Biochemist: The target is an acyl-CoA thioesterase from Tsukamurella: MSSPHHHTERVRVEYADTDMGGAAHAATIQLWAERAEHGLLRALGLRPEFPRRRVEIDYLAPAFYGDEIDVRIEVAATGTTSVTFDWCGVRDGTTCFTGRTVAVAVTDGAPASVPRVLSDYSGGRQDRS

The starting nanobody is: QVQLQESGGGLVQAGGSLRLSCKASGILLSNYITTWYRQAPGKERELVALIMPRGSTYTVDSVKGRFTISRDNVQNTVYLEMNNLKPEDTAVYYCNAHLVGTSISYWGQGTQVTVSS

The two are predicted to dock like this:
Amino acid sequence: MSSPHHHTERVRVEYADTDMGGAAHAATIQLWAERAEHGLLRALGLRPEFPRRRVEIDYLAPAFYGDEIDVRIEVAATGTTSVTFDWCGVRDGTTCFTGRTVAVAVTDGAPASVPRVLSDYSGGRQDRS
Amino acid sequence: QVQLQESGGGLVQAGGSLRLSCKASGILLSNYITTWYRQAPGKERELVALIMPRGSTYTVDSVKGRFTISRDNVQNTVYLEMNNLKPEDTAVYYCNAHLVGTSISYWGQGTQVTVSS
Repeated sequence: MSSPHHHTERVRVEYADTDMGGAAHAATIQLWAERAEHGLLRALGLRPEFPRRRVEIDYLAPAFYGDEIDVRIEVAATGTTSVTFDWCGVRDGTTCFTGRTVAVAVTDGAPASVPRVLSDYSGGRQDRS
Repeated sequence: QVQLQESGGGLVQAGGSLRLSCKASGILLSNYITTWYRQAPGKERELVALIMPRGSTYTVDSVKGRFTISRDNVQNTVYLEMNNLKPEDTAVYYCNAHLVGTSISYWGQGTQVTVSS
């Protein structure tokens, strides 16, 4: 069995991440997904220079101050110039959120071919974009 | 018309093994996050393990090293291989399929696992 490109980023909900009720803001969840994405890219030897084109998020359960969340991310698909990431956040036996990010590879501000290390992972499929 | 069918539960002595199956129809599990949950009597349902659409996995600490989640894309089936079973693993085990980033979610009916001491 081939190992897909994936990464886990552990985050802790800090005071600055929360609203007045103590729950993490929706925007914080997107930032955590970006940190997990950057962790994955760094592990593959890539710079985090992939502008976002689309982010879809489903919020399943709140995360509160002091919670520790494992943010799992994997490369779901690649196109010629795009990469799709699937991710989820899990806290102590509960899935708190799931999401999908489509990012675009760029060189000098223009779309470019997805780096081969992302498109070559075994068991994957090409996204047509 | 989407269905998730769990099977493979039963009675086993402590230290034993079981393999649960979650077979899907109406969807392709390779497009979903597939999660095994369990619920013991009087307790809240809890996540045990999940497998992402492209195959990466997460397993909760309490069963890490004993339980393994996997998927067979040809059979459209997700498995939970459970080894070194303990009485505290006794529960109804449920399969869930969730379409990433949406509210779309499907549940199976559950399969009973009973571990005797």

How does it sit?

Structural biologist: Mostly against target strands. Its CDR2 runs along target R72 and E74, with binder M52 packed against target E74, D86, W87 and C88. CDR3 covers target L60 and T98 to R100, CDR1's I33 touches target T98, and framework L47 hydrogen-bonds to target G93. Numbering is sequential along each chain, without an antibody scheme. All structures and binding outcomes here are computed, not measured.

Biochemist: In CDR2, L50 packs against target C88. Does L50I strengthen or weaken the complex?

Structural biologist: It is predicted to weaken it, so the starting design stays. The variant has no reliable pose. Isoleucine branches closer to the backbone and may fit this spot less well.

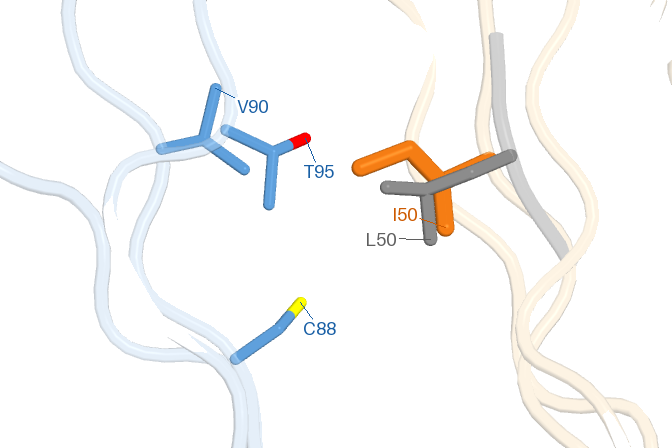
L50I near target C88, V90 and T95, with the old side chain gray, the new one orange and target residues blue. Only one of the repeated predictions is pictured each time, with dashes for its possible hydrogen bonds; a bond that most other predictions lack is treated as absent in the text.

Biochemist: CDR1's S30 grazes target R125, and the backbone of CDR3's G101 hydrogen-bonds to target T98. What do you predict for S30I+G101E?

Structural biologist: Probably much weaker engagement, so both are dropped. No convincing pose emerges. Glutamate might crowd the loop or repel nearby target acids, but the mutations cannot be judged separately.

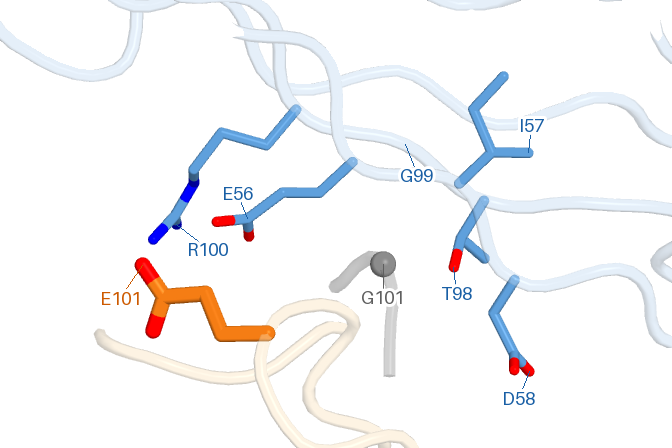
G101E overlaid on the earlier pose, near target E56, D58 and T98.

Biochemist: CDR2's P53 only brushes target E74 and D86, while CDR3's V100 packs against target D86, G99 and R100. Is P53R+V100I a gain or a loss?

Structural biologist: A predicted gain, making this the best design so far. Binder R53 forms a backbone hydrogen bond to target E74 and a salt bridge with D86, despite the like charge of target R100 nearby. Binder I100 keeps valine's partners. Binder H98 gains a hydrogen bond to target D58, while binder G101 loses its bond to target T98. Charge pairing and fuller packing could both contribute.

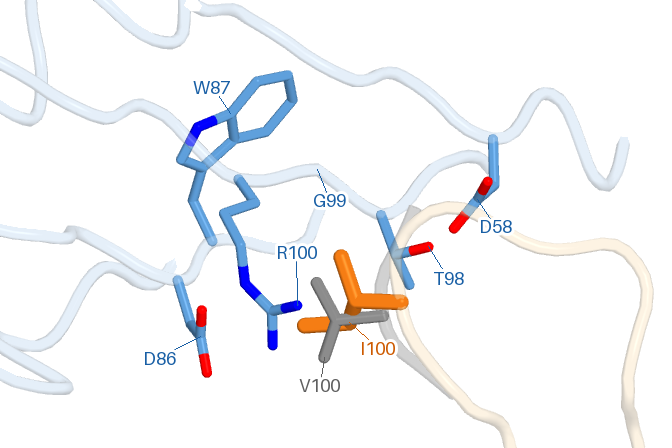
V100I beside target D86, G99 and R100.

Biochemist: Binder R53 now holds that bridge, and CDR2's S56 touches target H6 and hydrogen-bonds to target E74 through backbone and side chain. Is predicted binding diminished in R53L+S56R?

Structural biologist: Yes, greatly, and neither is kept. The model finds no dependable pose. Leucine cannot form the bridge, and arginine may be too large for serine's place; either could be responsible.

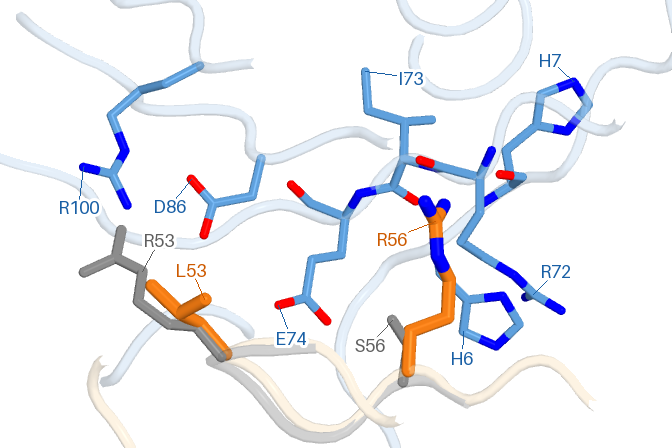
R53L+S56R overlaid on the earlier pose, near target H6, E74 and D86.

Biochemist: Does R53Y alone, replacing the binder's partner for target D86, sacrifice binding strength?

Structural biologist: Yes, a great deal is predicted to go, so arginine stays. Again the pose is uncertain. Losing the bridge may be only part of it, since proline managed without one; the bulky ring may also fit poorly.

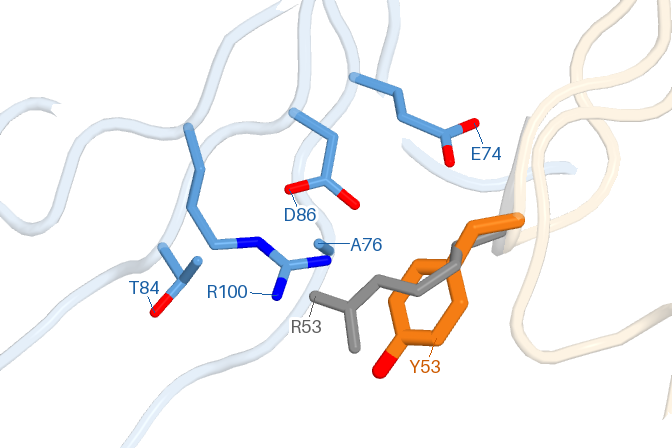
R53Y near target E74, D86 and R100.

Biochemist: CDR3's S103 makes no lasting target contact. Does S103G strengthen or weaken the complex?

Structural biologist: It strengthens the modelled complex and joins P53R+V100I in the best design so far. The new glycine's backbone hydrogen-bonds to target D58. Glycine allows backbone angles that other residues resist, which may let the loop turn toward the aspartate.

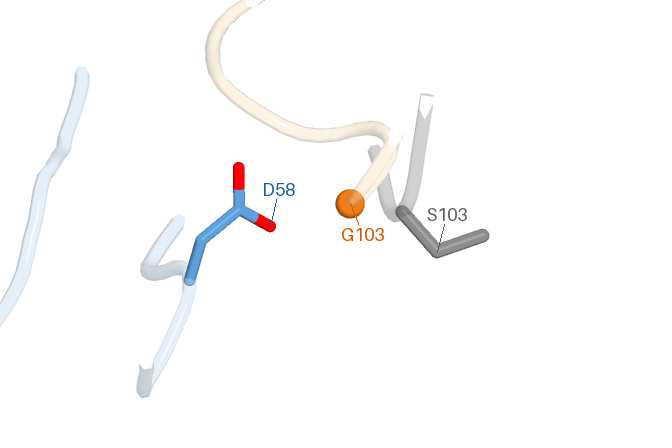
S103G beside target D58.

Biochemist: CDR3's L99 just skims target D58. What should L99Y do to engagement?

Structural biologist: Probably nothing, so leucine remains. Tyrosine also only skims that aspartate, though binder I100 picks up packing against target T98. The side chain at 99 seems to lie outside the main interface.

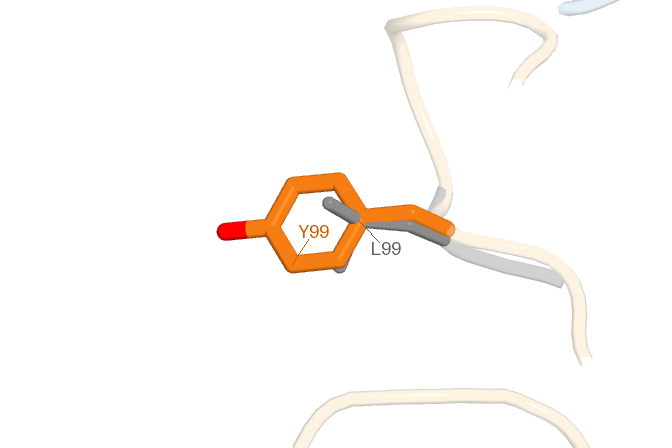
L99Y, with no target residue close enough to draw.

Biochemist: The backbone of CDR3's T102 hydrogen-bonds to target D58. Is T102A a gain or a loss?

Structural biologist: Seemingly a wash in the prediction, and it is not adopted. Alanine makes only glancing contact with the aspartate, so this particular bond appears dispensable.

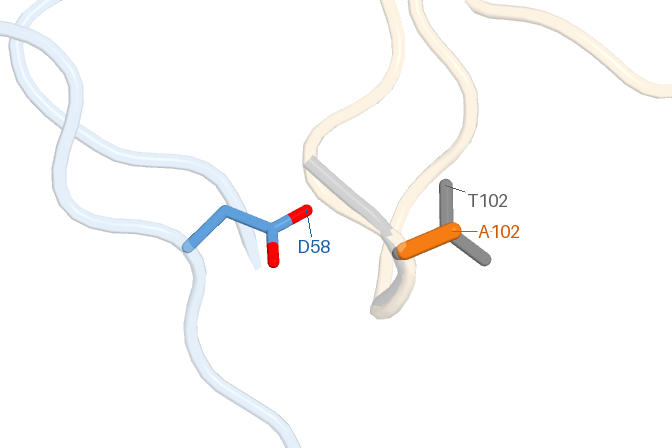
T102A beside target D58.

Biochemist: CDR2's T57 makes a backbone hydrogen bond to target R72. Is binding diminished in T57N?

Structural biologist: No, it is predicted to be about the same, and threonine stays. Asparagine keeps the bond, presumably because a backbone contact asks little of the side chain.

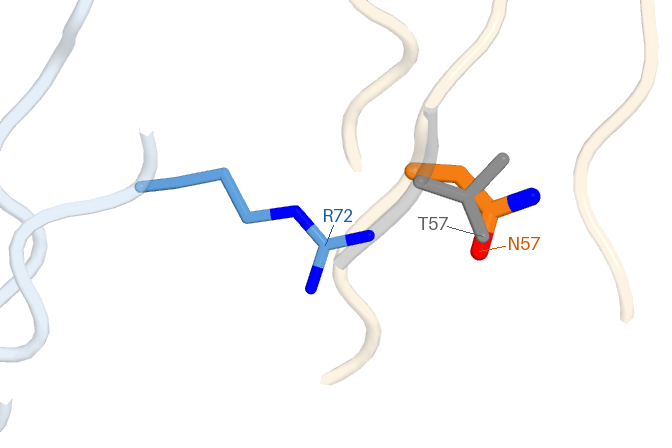
T57N beside target R72.

Biochemist: Binder I100 rests on target D86, G99 and R100. Does I100Q sacrifice strength?

Structural biologist: Yes, the predicted loss is large, so isoleucine is retained. Glutamine touches target D86 and T98 and hydrogen-bonds to the G99 backbone, but no longer packs against G99 or R100. Even charged residues offer nonpolar surface along their carbon chains, and valine or isoleucine probably covers it better.

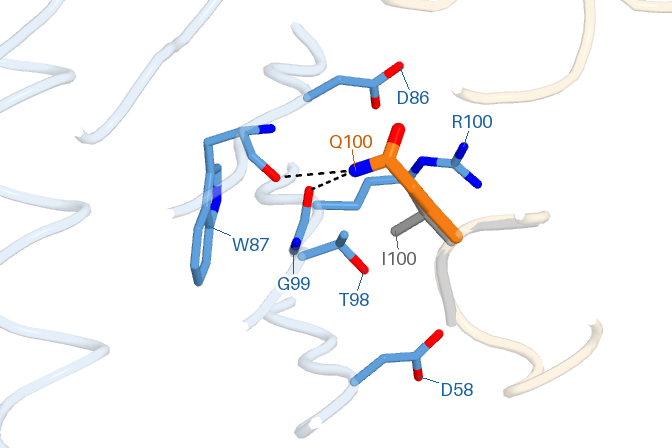
I100Q among target D86, T98, G99 and R100.

Biochemist: Binder S56 sits against target H6 and E74. CDR3's H98 hydrogen-bonds to target D58 and T98 and packs against L60. Does S56R+H98S strengthen or weaken the complex?

Structural biologist: It weakens it sharply in the prediction, and both are discarded. There is no trustworthy pose. Serine may be too short to do histidine's job, but S56R has now featured in two large losses, so H98S cannot be singled out.

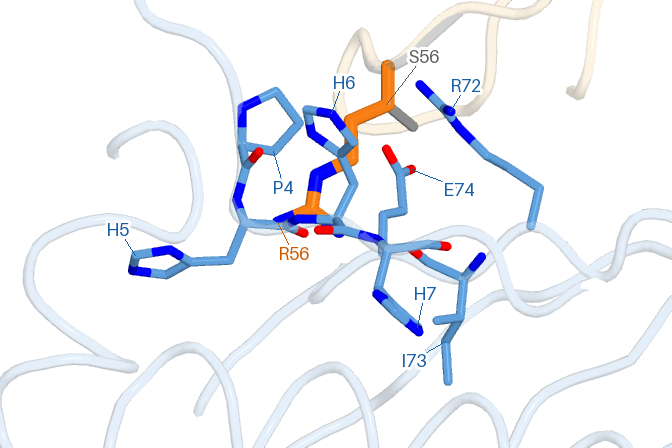
S56R overlaid on the earlier pose, near target H6, R72 and E74.

Biochemist: What is your prediction for L50A+S56N, changing the binder's contacts with target C88 and with H6 and E74?

Structural biologist: Probably far weaker engagement, so the best design so far stands. The pose is unresolved. Alanine could leave a gap over the cysteine, and asparagine could disturb serine's hydrogen bonding; their shares are unknown.

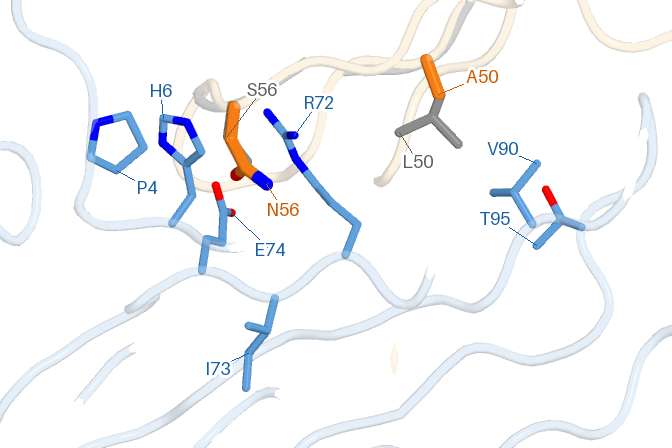
L50A+S56N overlaid on the earlier pose, near target H6, E74 and V90.

Biochemist: Is S56H alone, at that same contact with target H6 and E74, a gain or a loss?

Structural biologist: A predicted loss, so serine stays. Histidine still packs against both residues but loses the hydrogen bonding to E74, and binder Y58 loses its bond to target D70. This suggests a small hydroxyl side chain suits the site, consistent with the arginine and asparagine variants.

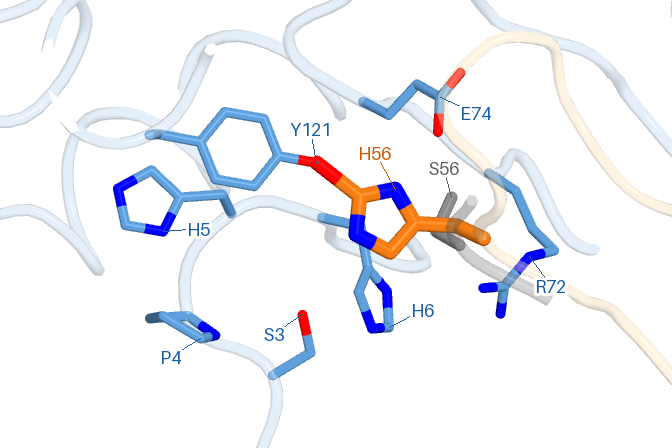
S56H near target H6, R72 and E74.

Biochemist: CDR2's R54 packs against target P4, E74 and A76, hydrogen-bonds to the target S122 backbone, and lies near target R125. Its own backbone bonds to target E74. Is binding diminished in R54A?

Structural biologist: No, it is predicted to be enhanced, and R54A enters the best design so far. Alanine keeps only the backbone bond and packing with E74, while binder I100 gains contact with target T98. Relieving repulsion from target R125, or no longer pinning down a long, flexible side chain, may outweigh the lost contacts.

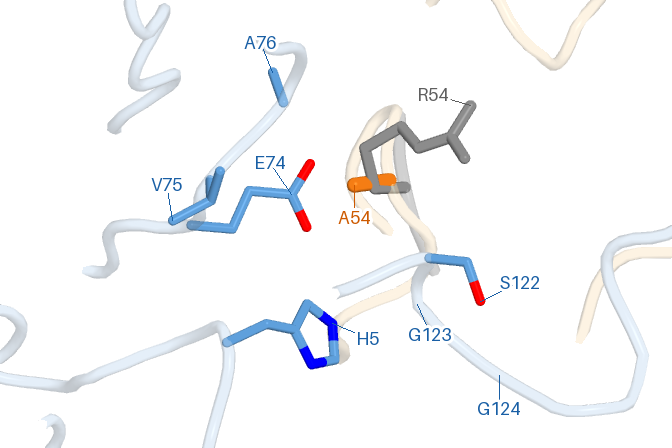
R54A near target E74, A76 and S122.

Biochemist: Binder R53 bridges to target D86, and both it and binder A54 bond to target E74 through their backbones. Does R53K+A54H sacrifice strength?

Structural biologist: Yes, heavily in the prediction, so neither is carried forward. Both backbone bonds survive, and histidine adds contact with target A76. But lysine loses the bridge while remaining near target R100, and binder I100 loses contact with target T98. Positive charge alone may not replace arginine's reach and shape, although histidine could share the blame.

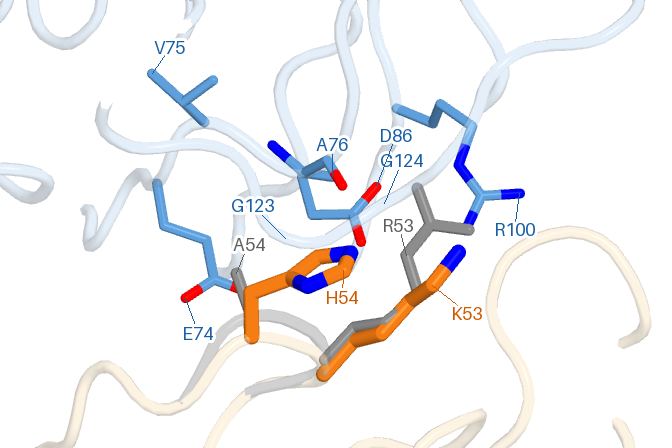
R53K+A54H near target E74, A76, D86 and R100.

Biochemist: Which design is best overall?

Structural biologist: P53R+R54A+V100I+S103G, predicted to bind far better than the start, with a confidently modelled interface: QVQLQESGGGLVQAGGSLRLSCKASGILLSNYITTWYRQAPGKERELVALIMRAGSTYTVDSVKGRFTISRDNVQNTVYLEMNNLKPEDTAVYYCNAHLIGTGISYWGQGTQVTVSS

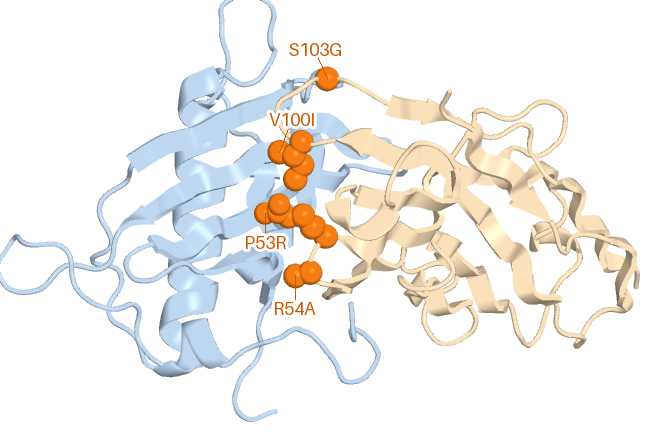
The final complex, with the target pale blue, the binder pale orange and side chains that differ from the start as orange spheres.

Biochemist: What does this target want from a binder?

Structural biologist: The predictions favor a CDR2 whose backbone hydrogen-bonds to target R72 and E74, with arginine at 53 reaching target D86, a small alanine at 54, and serine at 56 bonding to target E74. Binder L50 and M52 supply nonpolar packing over target C88.

In CDR3, they favor a branched nonpolar residue at 100 and glycine at 103, with the backbone from 101 to 103 bonding to target D58. Binder H98 contacts that aspartate too, though its role is not tested alone. Binder positions 57, 99 and 102 tolerate the substitutions tried.

They argue against reshaping binder L50, enlarging S56, replacing R53, putting polar glutamine at 100, or keeping arginine at 54 near target R125.